# Shaping a nanobody against a YecA family protein

The target, a YecA family protein from Ramlibacter albus (possibly one domain of it): MEQEMLSTVDGYRAMVFFIEHLFEMTRSDDLAGILGGLQVAADGRPMDPAAWTDWLDAVSRARLNSHSDEL

The starting nanobody, numbered sequentially along its chain: EVQLVESGGGLVRAGGSLRLSCAASLRLDSSGIYNVGWFRQDPGKEREFVAAIILIGGYTSYPDSVKGRFTISKDNARNAVYLQMNNLKPEDTAVYYCAVGRGFVLVEEEYDYWGQGTQVTVSS

In silico complex, binder last:
Amino acid sequence: MEQEMLSTVDGYRAMVFFIEHLFEMTRSDDLAGILGGLQVAADGRPMDPAAWTDWLDAVSRARLNSHSDEL
Amino acid sequence: EVQLVESGGGLVRAGGSLRLSCAASLRLDSSGIYNVGWFRQDPGKEREFVAAIILIGGYTSYPDSVKGRFTISKDNARNAVYLQMNNLKPEDTAVYYCAVGRGFVLVEEEYDYWGQGTQVTVSS
């Protein structure tokens, strides 16, 4: 079976879509505010550069845990 | 099903102003995660993003080519979205489309409903 891979940009957009789903289910004002800070501009990039930096840090953390699972 | 109707296009001299309207058959309110976008297209070219408003929170987005000249707004009483276009330039000449999509990802692929378009022509 082939392992499915996402680029860091596609991963970011998937995260936004997932949080949108949680907002639709809960109608949480906090989630709406979070989504406002995570929005993706029409060129496909995060609107806020700080959100992108934080995302890349999270991706790095997830990759380290993936290496641990190999052991 | 959502129907969108644009109006307010026409011929204007460079430096002039126009206001485009987008009327929708679906009630557009902040209870959903709708956004309304404006796109424009010259014949034989790809569509270009012009403006969007995310109805929850009222967040707006513009490319640099129109920022400071174009303003998107909504009128809840009329269930309509407007694009105020000031200081128009010949390069703003295009067919302008309104579109409705969901969420906070403003890429063209996220817009499910499109109007028929209105022509804007800016003469020098």

The site on the target combines helical residues, including R13, F17, E20, E24 and G36, with loop residues such as R27 and Q39 to A42. All structures and binding outcomes here are computed, not measured. Each round alters the parent sequence, meaning the best design so far.

## CDR1 and the target's R13–R27 stretch

Problem: Binder S31 in CDR1 makes a backbone hydrogen bond with target R27. Explain what S31→A does to binding.

Solution: It greatly impairs predicted binding. No reliable pose emerges. Alanine keeps the same backbone, so the hydrogen bond alone does not explain the loss.

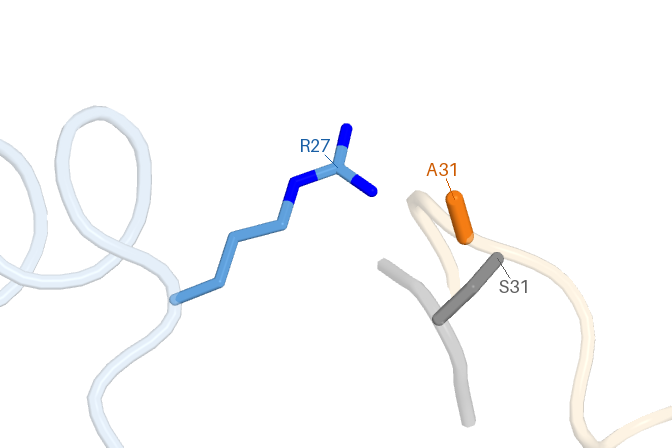
S31→A near target R27, with the old side chain gray, the new one orange and target residues blue, as in all close-ups. Here and below, any dashes link polar atoms that lie close in one sampled model; some don't hold up in repeat predictions, and the text doesn't count them.

Problem: In CDR3, V107 rests against target A42, and E110 against target F17. Does V107→T + E110→L give better affinity than the parent sequence has?

Solution: Yes, better predicted affinity, and both replacements are carried forward. T107 stays on A42 and hydrogen-bonds to target R13, while L110 stays on F17. Binder E109 gains a salt bridge with R13, and binder Y59 reaches target Q39. Leucine plausibly suits an aromatic neighbour better than a charged glutamate does, but the two replacements share the credit.

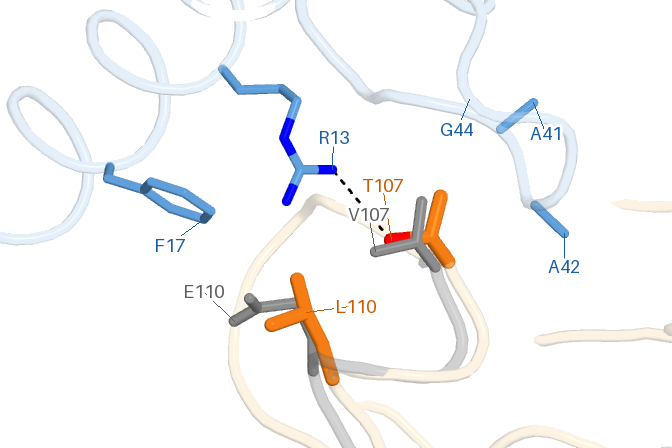
V107→T + E110→L with target R13, F17 and A42.

Problem: Binder I33 in CDR1 lies against target E20, F23 and E24. Does the I33→R variant represent an improvement in binding?

Solution: No, a predicted regression. R33 forms a salt bridge with E24 but leaves E20 and F23, and binder R102 loses its own bridge to E24. The arginine seems to trade packing for an ion pair that the binder already had.

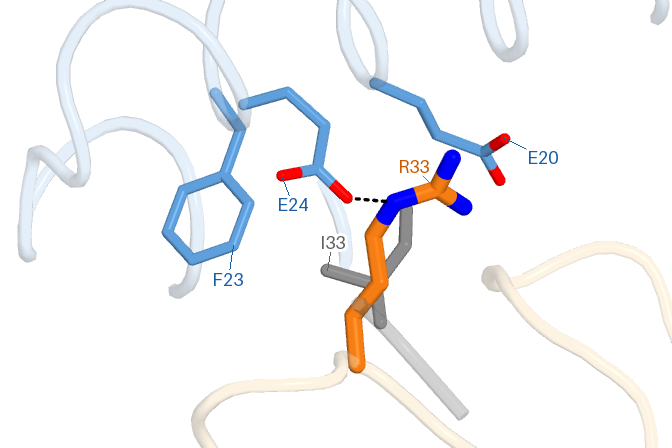
I33→R with target E20, F23 and E24.

Problem: Binder V105 in CDR3 sits on target V16, F17 and V40. Would V105→I tighten or loosen the grip?

Solution: Tighten it, by prediction, and I105 joins the parent sequence. It keeps those neighbours and also reaches target R13. The extra carbon probably fills this hydrophobic patch more completely while preserving valine's branched shape.

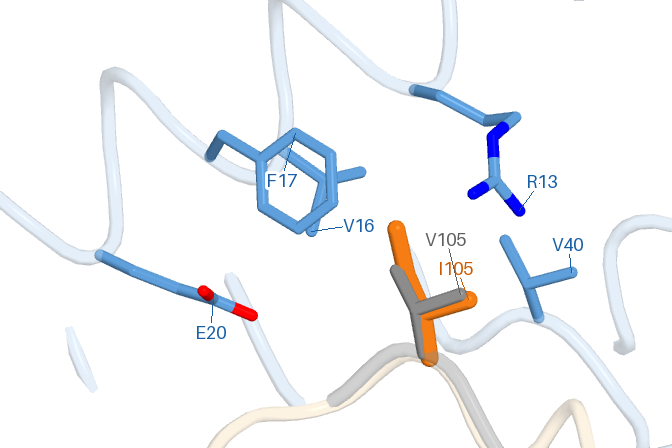
V105→I among target R13, V16, F17 and V40.

Problem: Binder S31 bonds to target R27 through the backbone, and binder L110 leans on target F17. Explain what S31→N + L110→F does to binding.

Solution: It sharply impairs modelled binding. N31 and F110 both retain the old contacts, though binder Y59 loses target Q39. That small difference hardly explains the drop, and either replacement could be responsible.

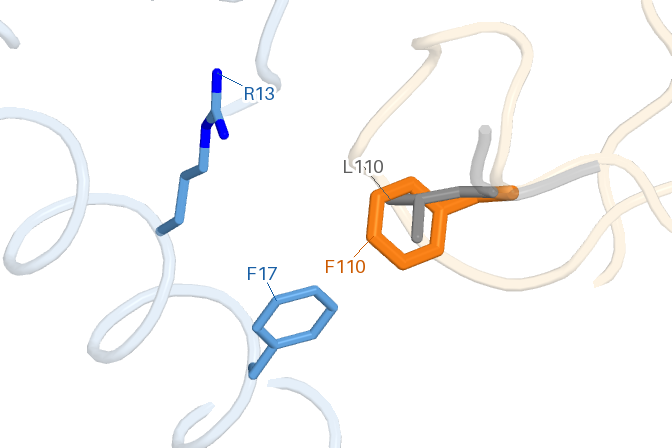
L110→F with target R13 and F17.

Problem: Binder G103 in CDR3 only grazes target E20. Does G103→K give better affinity than the parent sequence has?

Solution: No, far poorer predicted affinity, with no dependable pose. Lysine could in principle pair with E20, but the loop may need glycine's small size or backbone freedom here.

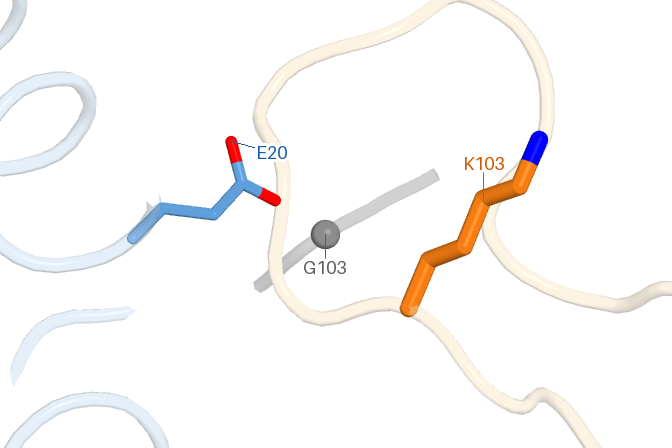
G103→K near target E20.

Problem: Binder S31 still has its backbone bond to target R27. Does the S31→Q variant represent an improvement?

Solution: No, a large predicted regression, and the binder cannot be placed with confidence. Alanine, asparagine (with a second replacement) and glutamine all fare badly, so serine's small polar side chain may help shape CDR1.

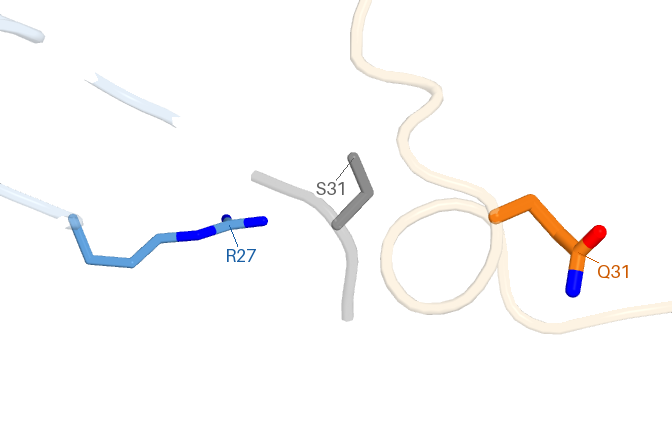
S31→Q near target R27, with the variant laid onto the parent sequence's pose.

Problem: Binder E109 forms a salt bridge with target R13, and binder L110 touches target F17. Would E109→K + L110→E tighten or loosen the grip?

Solution: Loosen it greatly, in the prediction, leaving no trustworthy pose. Lysine likely repels R13, and glutamate returns a charge to the side of F17. Their separate effects are unknown.

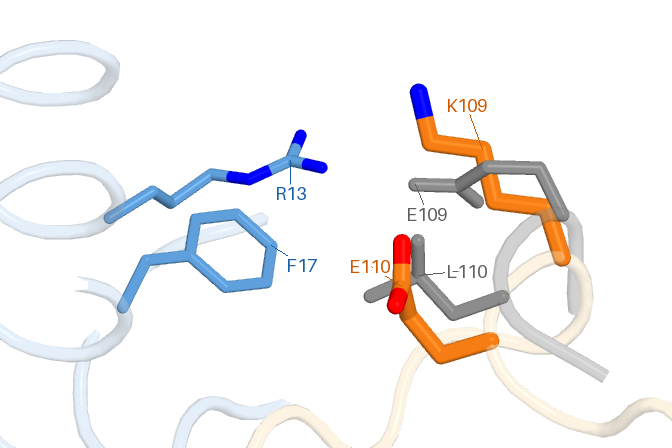
E109→K + L110→E with target R13 and F17.

## CDR2, central CDR3 and the surface around target V40

Problem: Binder I54 in CDR2 contacts target Q39, while L106 in CDR3 makes a backbone-to-backbone hydrogen bond with target V40. Explain what I54→V + L106→A does to binding.

Solution: It strongly impairs predicted binding. A106 keeps the bond, V54 has no consistent target contact, and binder S61 picks up target M47. Shortening both side chains may remove support around Q39, which suggests that the backbone bond is not enough.

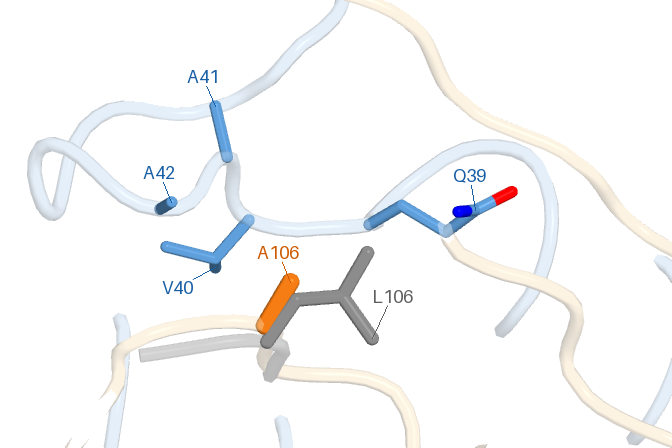
L106→A beside target Q39 to A42.

Problem: Binder I56 in CDR2 meets target F23, and binder I105 covers target R13, V16, F17 and V40. Does I56→M + I105→M give better affinity than the parent sequence has?

Solution: No, much poorer computed affinity, and no convincing pose. Methionine is hydrophobic too, but it is unbranched and flexible, so one or both positions may depend on a firmer shape.

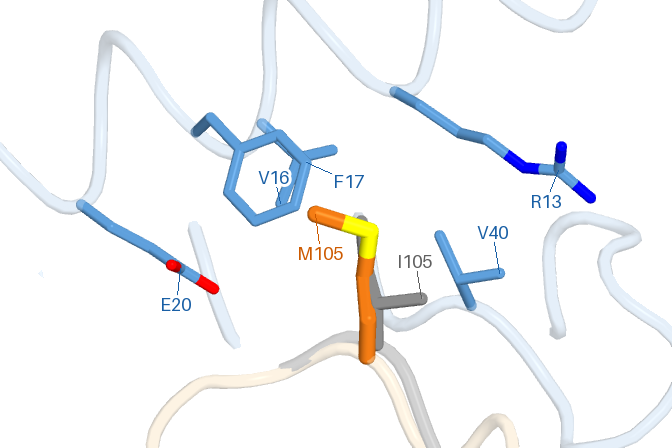
I105→M among target R13, V16, F17 and V40.

Problem: Binder F104 packs against target L35, G36 and Q39, with backbone hydrogen bonds to target E20 and V40. Does the F104→I variant represent an improvement?

Solution: No, a severe predicted regression, without a reliable pose. Target G36 has no side chain and probably leaves a flat surface that a phenyl ring covers better than isoleucine can.

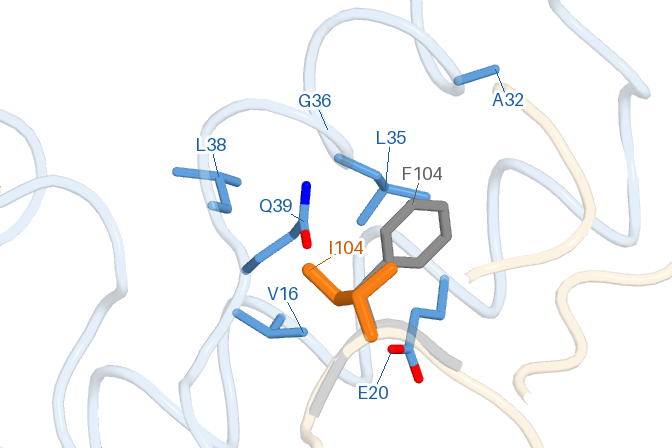
F104→I with target E20, L35, G36 and Q39.

Problem: Binder I54 touches target Q39, and binder I56 touches target F23. Would I54→S + I56→V tighten or loosen the grip?

Solution: Loosen it considerably, as modelled. The pose shifts, putting S54 on target G36 and M47, and V56 on target A32 and G33. Binder F39, F49 and Y59 gain target A42, D43 and G37 respectively, but binder I33 leaves target E20 and E24, and Y59 leaves Q39. The smaller side chains apparently let the binder slide into a poorer fit.

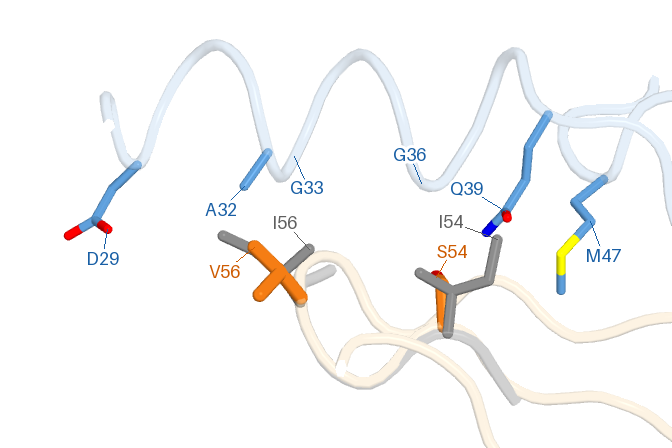
I54→S + I56→V with target A32, G33, G36, Q39 and M47, the old binder laid onto the new pose.

Problem: Binder L106 pairs its backbone with that of target V40. Explain what L106→F does to binding.

Solution: It greatly impairs predicted binding. F106 keeps the bond and settles against target Q39, while binder I54 loses that same residue. The ring may crowd out an existing contact.

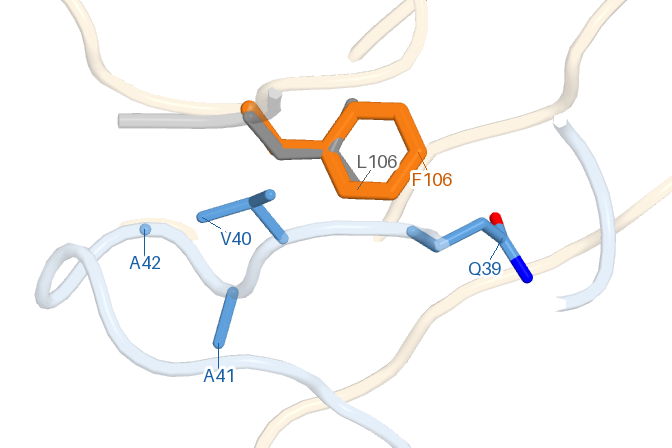
L106→F beside target Q39 to A42.

Problem: Again starting from binder L106 and its bond to target V40, does L106→Y give better affinity than the parent sequence has?

Solution: No, far poorer affinity is expected, and no credible pose forms. Both aromatic rings fare badly, as does alanine in a double replacement, so a medium aliphatic side chain seems to fit best.

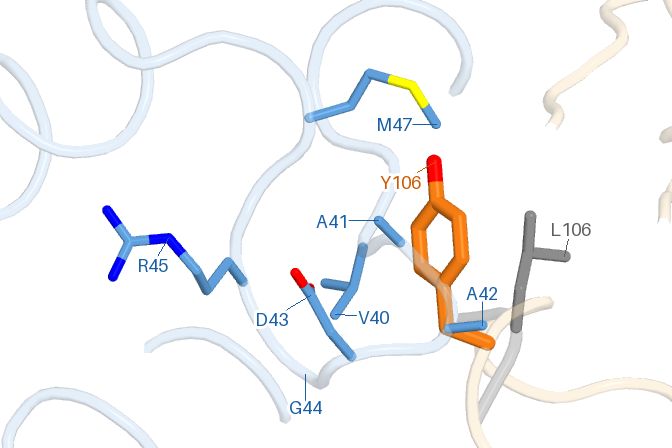
L106→Y near target V40 to G44, with the variant laid onto the parent sequence's pose.

## The rim around target R27, A42 and E24

Problem: Binder G32 just brushes target R27. Binder T107 rests on target A42, without the R13 hydrogen bond in the current model. Does the G32→S + T107→V variant represent an improvement?

Solution: No; predicted binding is about the same, and the parent sequence stays. S32 makes no lasting contact, V107 only skims target R13, V40, A41, A42 and G44, and binder I33 loses target E20. Unless the replacements offset each other, threonine's hydroxyl is probably dispensable.

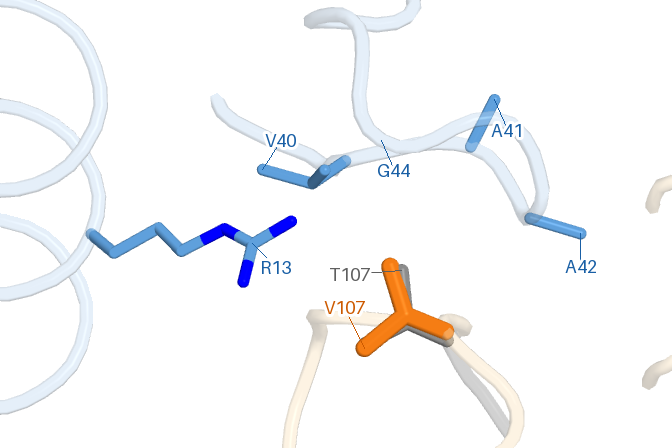
T107→V with target R13, V40, A41, A42 and G44.

Problem: Binder I33 now contacts target E20 and E24, and binder I56 contacts target F23. Would I33→R + I56→Y tighten or loosen the grip?

Solution: Loosen it substantially, by prediction. Y56 keeps F23, adds target A32 and hydrogen-bonds to target D29. R33 again takes the E24 salt bridge from binder R102. Arginine is unfavorable on its own, and tyrosine's extra contacts do not rescue it.

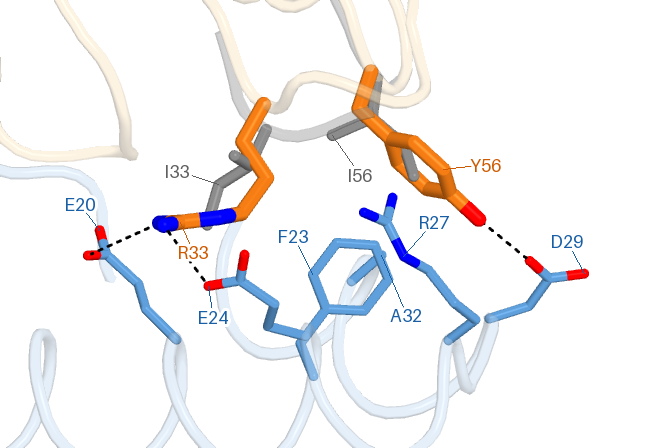
I33→R + I56→Y with target E20, F23, E24, D29 and A32.

## The aromatic residues over target G36

Problem: Binder Y59 in CDR2 lies across target G36 and Q39. Explain what Y59→H does to binding.

Solution: It heavily impairs modelled binding. H59 retains G36 but loses Q39. The smaller, more polar ring probably cannot span both.

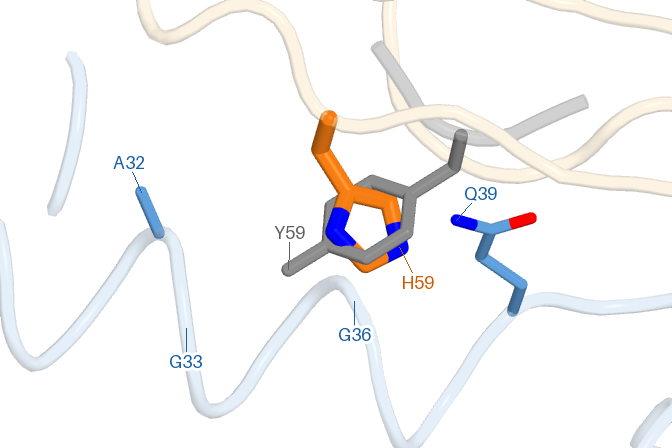
Y59→H with target G36 and Q39.

Problem: Binder R102 forms a salt bridge with target E24. Binder F104 covers target L35, G36 and Q39, and its backbone bonds to target E20 and V40. Does R102→N + F104→Y give better affinity than the parent sequence has?

Solution: No, far poorer predicted affinity, with no well-defined pose. Asparagine lacks the charge for E24, and tyrosine may push a hydroxyl into a snug nonpolar space. Either could cause the loss.

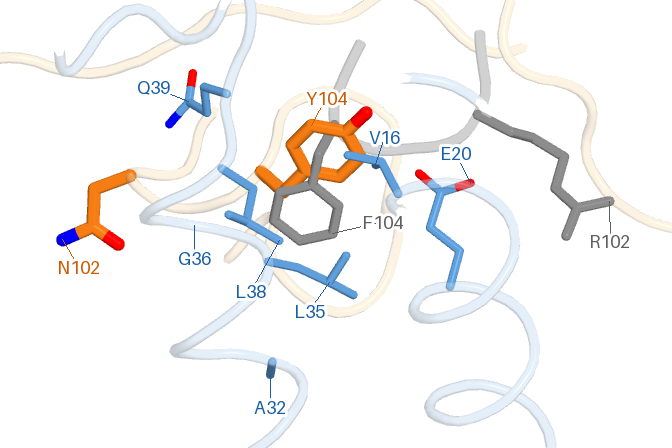
R102→N + F104→Y with target E20, L35, G36 and Q39.

## What the target wants

The best design carries V105→I + V107→T + E110→L. Its predicted binding is far better than that of the starting nanobody, and its modelled interface is moderately confident.

Its sequence: EVQLVESGGGLVRAGGSLRLSCAASLRLDSSGIYNVGWFRQDPGKEREFVAAIILIGGYTSYPDSVKGRFTISKDNARNAVYLQMNNLKPEDTAVYYCAVGRGFILTEELYDYWGQGTQVTVSS

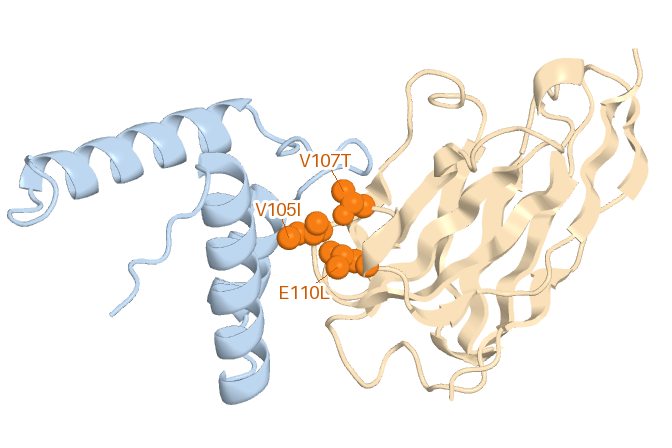
The whole final complex, with the target pale blue, the binder pale orange and side chains that differ from the start as orange spheres.

The predictions favor an interface centred on the binder's CDR3. F104 lays a ring over target L35, G36 and Q39, while I105 fills the patch at target V16, F17 and V40 and reaches R13. The backbones of F104 and L106 pair with target V40, with leucine the preferred size at 106 and glycine kept at 103. On the flanks, the favored design sets R102 against target E24, E109 against target R13, and nonpolar L110 against target F17. Binder position 107 appears to accept threonine or valine.

In the other loops, the predictions favor keeping binder S31 by target R27, I33 on target E20 and E24, I56 on target F23, and I54 and Y59 around target Q39, though the evidence for I54 and I56 comes only from paired replacements. They disfavor aromatic bulk at binder position 106, lysine at 103, a smaller side chain at 59 or 104, and new contacts that merely displace existing ones, as arginine's does at 33.